# Mutations in a nanobody directed at a family 2 glycosyltransferase

The site on this glycosyltransferase family 2 protein from Enterobacteriaceae mixed hydrophobic, polar and charged groups across helices, a strand and loops. A nanobody (VHH) had to cover the nonpolar surface without burying polar groups unpartnered. All structures and outcomes here were computed, not measured.

Target sequence, possibly a single domain: MSETSLVSVYITTRNRPDMLDRALASLTKQTFRNFEVLICNDNSEAKYLSYYTNVIEKYNNSFNGLVYIVNENTMGACYSRNILIHQAKGEFVTGLDDDDYFFRKDLNFLFHLVS

Starting nanobody: QVQLQESGGGLVMTGGSLRLSCAVSGRIGFDFNKAWFRQAPGKEREFVSGMDGFGKNTYSADSVKDRFTISRDKTKNTVYLQMNSLKPEDTAVYYCAAPRVYSNNPNEAKVDYAYWGQGTQVTVSS

Here is the predicted structure of the unmutated complex.
Amino acid sequence: MSETSLVSVYITTRNRPDMLDRALASLTKQTFRNFEVLICNDNSEAKYLSYYTNVIEKYNNSFNGLVYIVNENTMGACYSRNILIHQAKGEFVTGLDDDDYFFRKDLNFLFHLVS
Amino acid sequence: QVQLQESGGGLVMTGGSLRLSCAVSGRIGFDFNKAWFRQAPGKEREFVSGMDGFGKNTYSADSVKDRFTISRDKTKNTVYLQMNSLKPEDTAVYYCAAPRVYSNNPNEAKVDYAYWGQGTQVTVSS
């Protein structure tokens, strides 16, 4: 993949706004910059809602493209990923999920493996 | 359920001004983008102006971008459309709409607008 190719980074999340914050923070530190971020909140419990809102606001100008969708019902990671893939504009699509592996994802690492 | 209610329409002379209001009520889990659309008699509904859910990024159609301004009052949960230098061509029913999505680029999102108001009539006379 060339360095000018758009990459769409999808993130599914539920009940873990702190992990979303960490994932977005990691993405702001990437040296590869030609990407958009697509996020699906899979009907997180109401007590997390203001935290998610604050996270999205914190990063709203940190990326050229930032899209955030909230499911009305819990549909699972696979369904949520498919929604985001349909929204993706990138030539390449890659994902971060909301488990403990967020901190190990690095677009430069993934980009080098693919290229 | 989110509900949108427009107000502020009416009859105005060419060159005049109006301010439309869109009151947002119901259960609101996140401040999604808001937009104004209009539909003139015999024409398709068209995008007028949009704003991201935080009010930081706005976009207006080329035909109105130097005359119409979208804004919000977060404390009243209300979105406004300030319309200046009105022309007969601006005569239409104006609708407030919201998708179930946030985008930091309110022009580029291909989104289904899920919530619509009933509309308010704006009539600009010569």
């Amino acid at each position: 993949m060339s360095e000018t190719s758009l990459v769409s980074v999808y993130i599914t999340t539920r009940n873990r706004p702190d992990m979303l914050d960490r994932a977005l923070a990691s993405l702001t530190k990437q040296t590869f910059r030609n990407f958009e971020v697509l996020i699906c909140n899979d009907n997180s419990e109401a007590k997390y809602l203001s935290y998610y809102t604050n996270v999205i606001e914190k990063y709203n100008n940190s990326f050229n493209g930032l899209v955030y969708i909230v499911n009305e019902n819990t549909m699972g990671a696979c369904y949520s990923r498919n929604i985001l893939i349909h929204q993706a504009k990138g030539e390449f699509v890659t994902g971060l999920d909301d488990d403990d592996y967020f901190f190990r994802k690095d677009l430069n690492f993934l980009f080098h493996l693919v290229s | 359920q989110v509900q949108l209610q427009e107000s502020g329409g009416g009859l105005v002379m060419t060159g005049g001004s109006l301010r439309l209001s869109c009151a947002v009520s119901g259960r609101i889990g996140f401040d999604f983008n808001k937009a104004w659309f209009r539909q003139a008699p015999g024409k398709e509904r068209e995008f007028v102006s949009g704003m991201d859910g935080f009010g930081k990024n706005t976009y207006s159609a080329d035909s109105v971008k130097d005359r119409f301004t979208i804004s919000r009052d977060k404390t009243k949960n209300t979105v406004y459309l300030q319309m200046n230098s009105l022309k007969p061509e601006d005569t239409a029913v104006y609708y407030c709409a919201a998708p179930r999505v946030y985008s930091n680029n309110p022009n580029e999102a291909k989104v289904d607008y899920a919530y619509w108001g009933q509309g308010t009539q704006v009539t600009v006379s010569s």

Numbering runs sequentially along each chain, not by an antibody scheme. Each candidate carried one binder mutation and was compared with the reference, the best design up to that point.

## N104M

Binder N104, in CDR3, hydrogen-bonded to the backbone of target N60, F63 and L66 and lay against G65 and L66. With methionine, the candidate underperformed badly in silico. It could not be placed reliably on the target, probably because a thioether cannot replace the amide's hydrogen bonds.

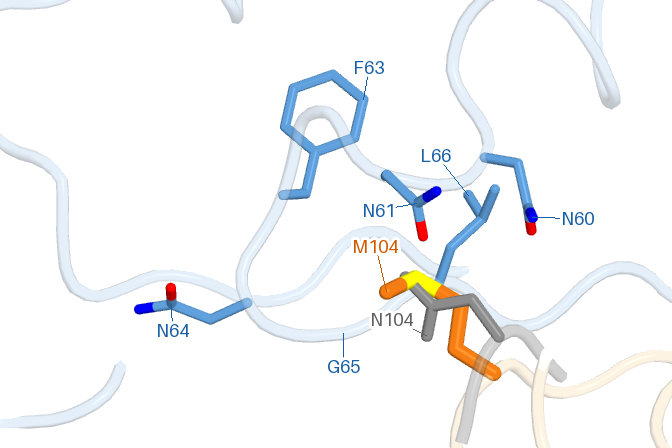
N104M beside target N60, F63, G65 and L66, with the old side chain gray, the new one orange and target residues blue. Throughout, dashed lines are the polar contacts of just the one model drawn; the text follows the consensus of the predictions, so the two can differ.

## S103W

Binder S103, in CDR3, only grazed target L66 and V67. Predicted affinity decreased with tryptophan. The indole rested against V67, but binder N104 lost its bond to the target F63 backbone, suggesting that the bulk disturbed this neighbour.

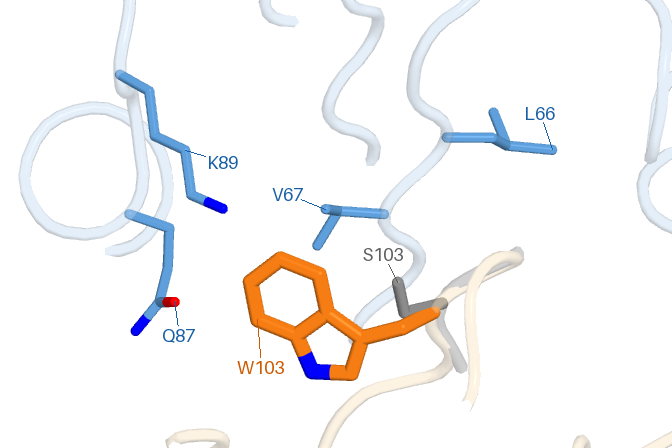
S103W near target L66, V67, Q87 and K89.

## D52E

In CDR2, binder D52 made marginal contact with target N60. Lengthening it to glutamate left predicted affinity essentially unchanged, and the mutation was not kept. The contact stayed marginal, with no new partner for the carboxylate.

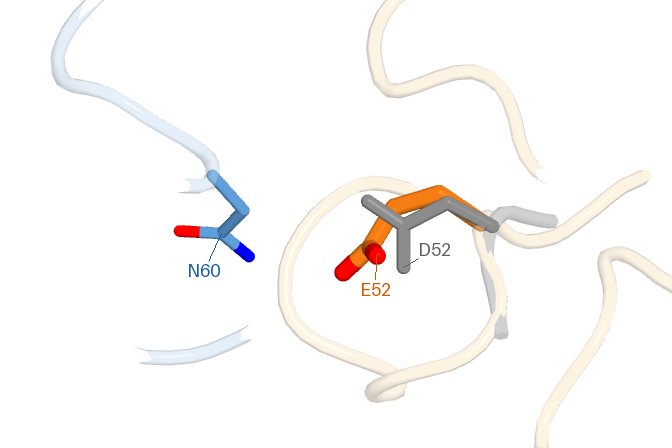
D52E near target N60.

## Y102R

Binder Y102, in CDR3, lay against target I56 and Y68, hydrogen-bonded to N60 and paired its backbone with that of Y68. Arginine made the modelled interaction much weaker. No dependable binding mode emerged; a flexible, charged chain was presumably a poor substitute for a ring on this hydrophobic patch.

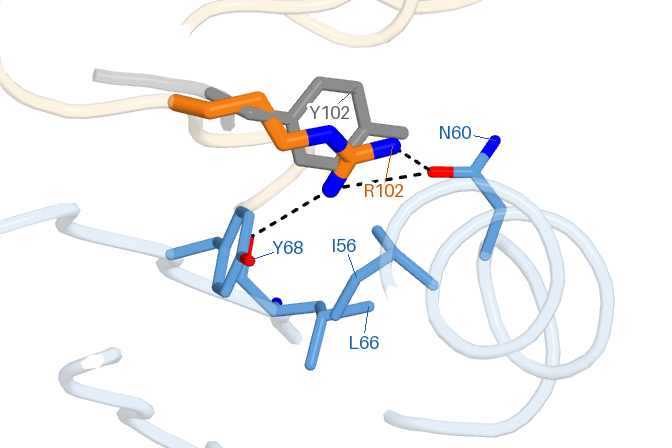
Y102R with target I56, N60, L66 and Y68.

## N104I

Isoleucine replaced the binder amide that bonded to the backbone of target N60, F63 and L66. This candidate underperformed in silico, and its position on the target was uncertain. Like methionine, isoleucine had no side-chain hydrogen bond to offer, which likely explained the loss.

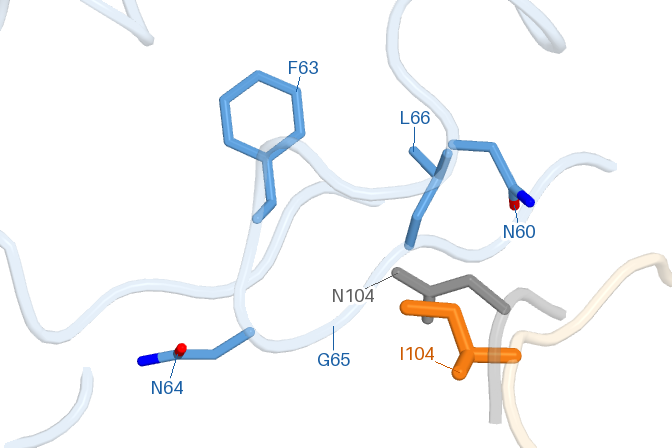
N104I with target N60, F63, G65 and L66.

## F54R

Binder F54, in CDR2, covered target T53, I56, E57 and N60, along a helix and the loop after it. The modelled interface deteriorated sharply with arginine. No trustworthy complex was obtained, so any attraction to E57 apparently failed to make up for the ring.

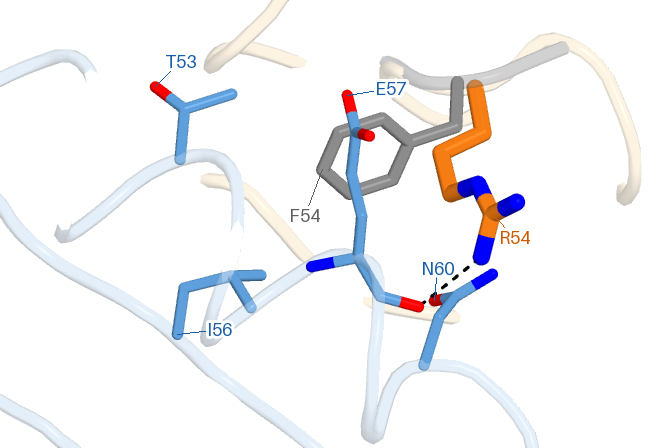
F54R with target T53, I56, E57 and N60.

## I28L

In CDR1, binder I28 brushed target L49. Leucine performed about as well in silico and was not adopted. It too only brushed L49, while the salt bridge from binder R100 to target E72 disappeared without evident cost.

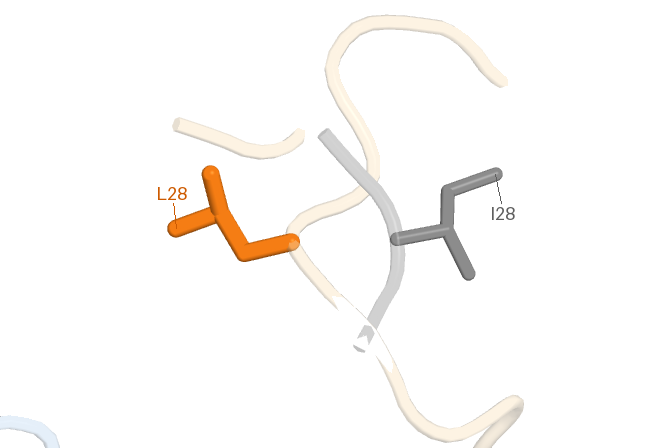
I28L, with no target residue close enough to be drawn.

## N104W

Tryptophan was placed at binder N104, whose amide engaged the target backbone at N60, F63 and L66. Predicted affinity decreased steeply, and no reliable placement was found. The indole was probably too large, and its NH unable to reproduce the amide's bonding pattern.

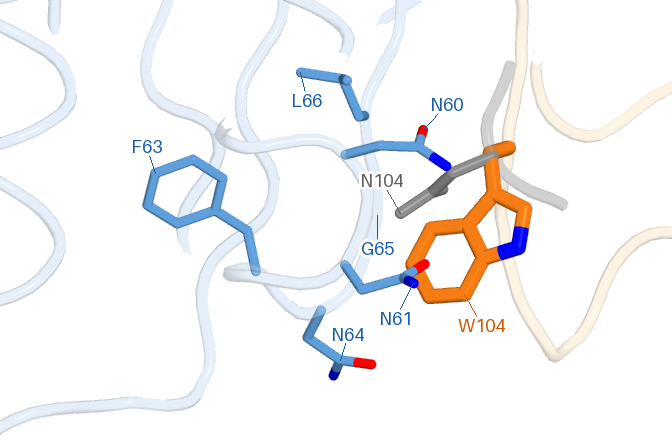
N104W with target N60, F63, G65 and L66.

## G29F

Binder G29, in CDR1, sat at the fringe of target L49 and T53. With phenylalanine, the modelled interaction got weaker. The ring settled against L49, and binder R100 lost its salt bridge to target E72. That bridge had also vanished harmlessly with I28L, so the cost may instead have come from restricting the loop's backbone.

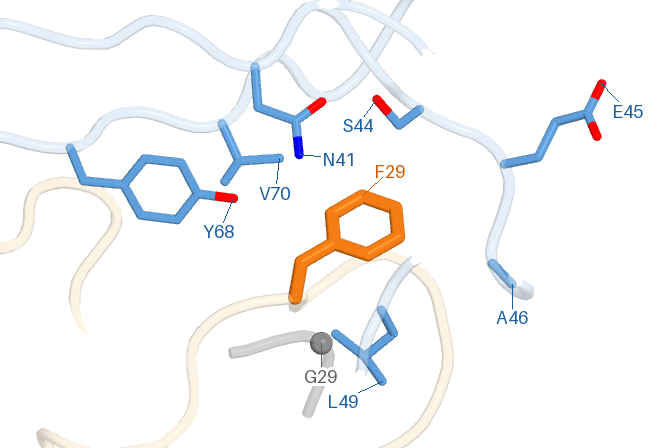
G29F with target residues including L49, Y68 and V70.

## F54Y

This mutation added a hydroxyl to the binder ring covering target T53, I56, E57 and N60. The candidate underperformed the reference in silico. Tyrosine kept close contact only with E57, suggesting that accommodating the hydroxyl shifted the ring away from T53 and I56.

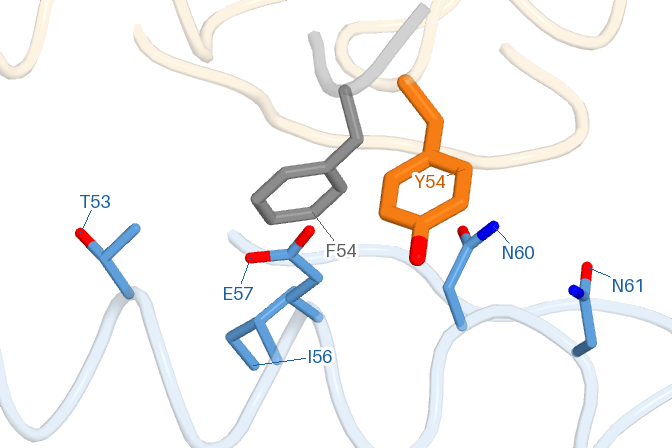
F54Y with target T53, I56, E57 and N60.

## G55S

Binder G55, in CDR2, had no consistent contact with the target. Serine increased predicted affinity, and the candidate became the reference. S55 merely skimmed target N60, but binder F54 now reached target Y68. Binder R100 lost its bridge to target E72, and binder Y102 its contact with target I56. The benefit was plausibly indirect, with serine favoring a loop shape that seated F54 better.

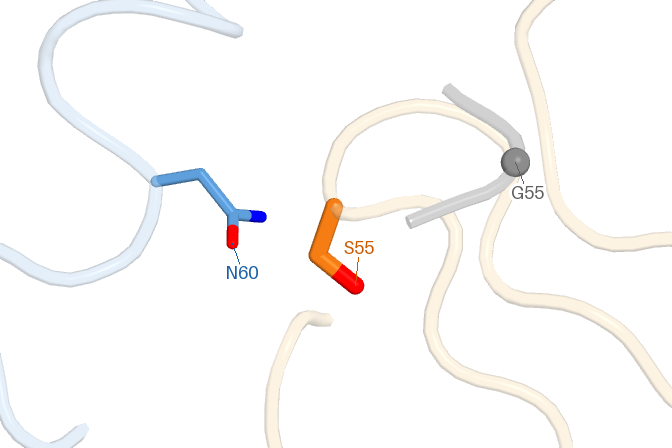
G55S near target N60, with the old binder laid onto the new pose.

## F54V

In the G55S reference, binder F54 contacted target T53, I56, E57 and Y68. The modelled interface deteriorated when valine took its place. V54 touched only E57 and N60. Binder F30 gained contact with target Y68, but binder D31 lost a hydrogen bond to target T53. Valine was likely too short to span helix and strand.

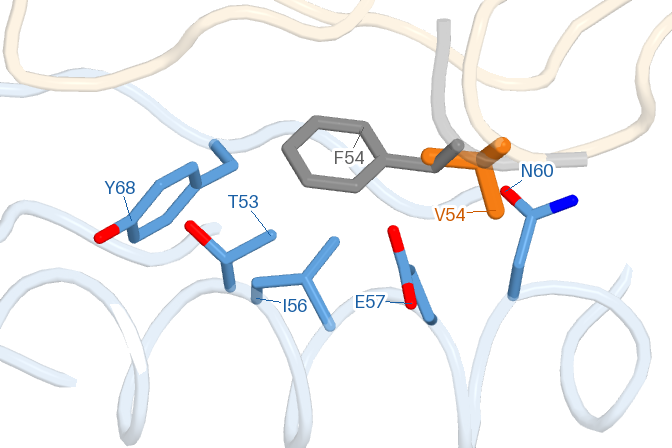
F54V with target T53, I56, E57, N60 and Y68.

## V101R

Binder V101, in CDR3, rested against I69 on the target strand. The arginine candidate outperformed the reference in silico and replaced it. R101 lay along target V67 and I69 and hydrogen-bonded to Q87, despite the like charge of nearby K89. Binder Q1 gained a backbone hydrogen bond to target E72, and binder Y102 regained target I56. Arginine's aliphatic stem probably preserved the hydrophobic contact while its tip reached a polar partner.

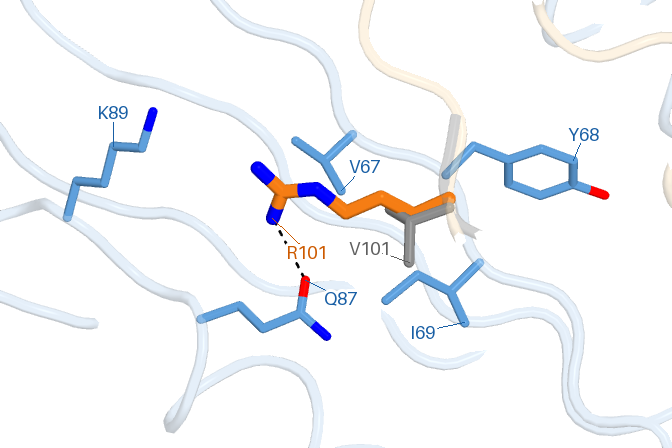
V101R with target V67, I69, Q87 and K89.

## Y102I

In the G55S/V101R reference, binder Y102 contacted target I56 and Y68, bonded to N60 and paired with the Y68 backbone. Isoleucine decreased predicted affinity. It retained the Y68 contact and backbone pairing but reached neither I56 nor N60. Binder R100 gained packing and hydrogen bonds at target V70, whereas binder Q1 and R27 lost bonds to target E72 and to N43 and S44, respectively. Hydrophobicity without the ring's reach seemed insufficient.

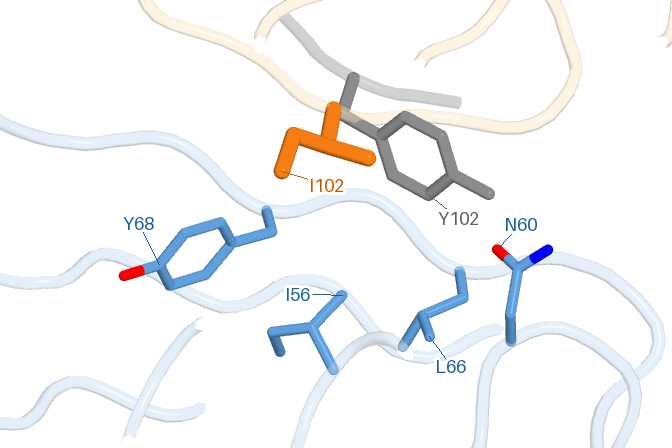
Y102I with target I56, N60, L66 and Y68.

## Y102V

Valine was next substituted for the binder tyrosine lying against target I56 and Y68. The modelled interaction got far weaker, and the complex could not be modelled with confidence. Smaller than isoleucine, valine presumably left still more of the patch uncovered.

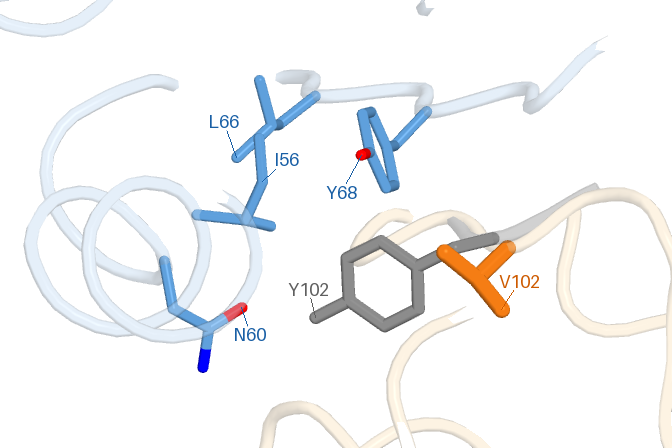
Y102V with target I56, N60, L66 and Y68.

## S103T

Threonine added a methyl group to binder S103, which lightly contacted target L66 and V67. The modelled interface improved, and the mutation was carried forward. T103 only grazed L66, and binder Y102 lost its hydrogen bond to target N60, so the contacts did not explain the gain. A small β-branched residue may have steadied the extended backbone between binder Y102 and N104.

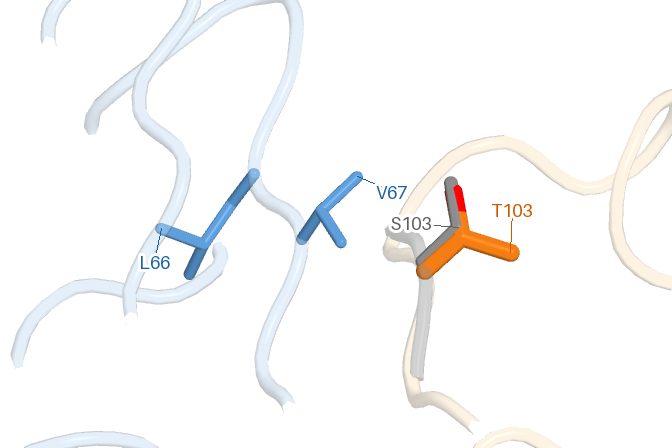
S103T near target L66 and V67.

## F54I

In the G55S/V101R/S103T reference, binder F54 spanned target T53, I56, E57, N60 and Y68. With isoleucine, predicted affinity decreased. I54 retained only I56 and E57. Binder Y102 recovered its bond to target N60, but binder N104 lost contact with target G65. The branched chain apparently could not match the breadth of a phenyl ring.

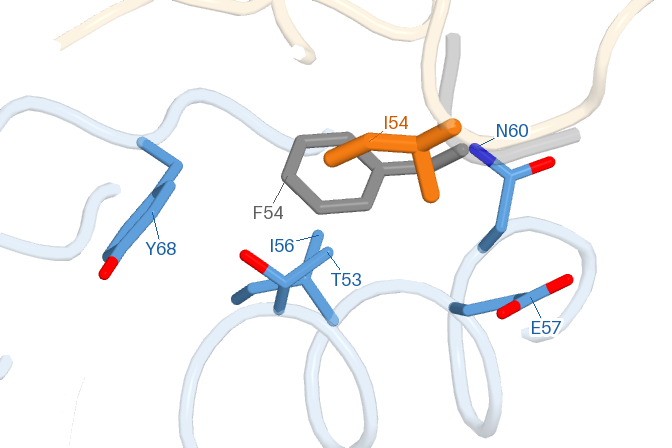
F54I with target T53, I56, E57, N60 and Y68.

## Final design

The best design was G55S/V101R/S103T. It far outperformed the starting nanobody in silico, and its interface was predicted with confidence.

Final sequence: QVQLQESGGGLVMTGGSLRLSCAVSGRIGFDFNKAWFRQAPGKEREFVSGMDGFSKNTYSADSVKDRFTISRDKTKNTVYLQMNSLKPEDTAVYYCAAPRRYTNNPNEAKVDYAYWGQGTQVTVSS

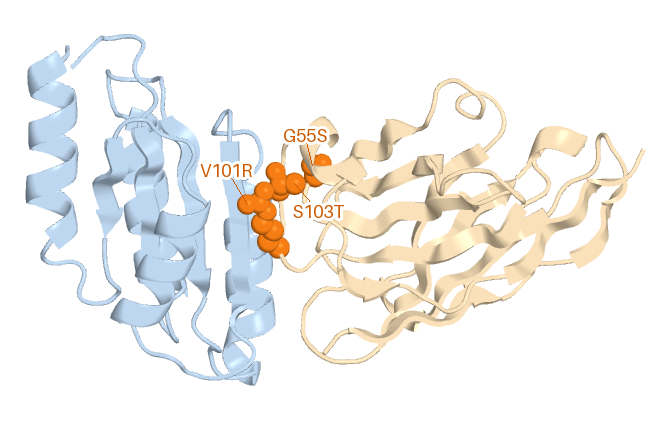
The whole final complex, with the target pale blue, the binder pale orange and the G55S/V101R/S103T side chains as orange spheres.

## What the predictions favored at this site

The predictions favored three binder anchors: phenylalanine at 54 across the target helix and Y68, tyrosine at 102 over target I56 and Y68 with backbone pairing to the strand, and asparagine at 104 against the backbone of target N60, F63 and L66. Every replacement tried at these positions underperformed.

Gains in predicted affinity came beside the anchors, from small polar residues at binder 55 and 103 and from an arginine at 101 that covered target V67 and I69 and reached Q87. The final model also held salt bridges from binder K56 to target E57 and from binder E108 to target K89, though neither was tested by mutation. Conservative changes at binder 28 and 52 made little difference.

The predictions disfavored arginine or branched aliphatic side chains at binder 54 and 102, an added hydroxyl at 54, hydrophobic replacements at 104, and bulky aromatics at 29 and 103, even where those rings made new contacts.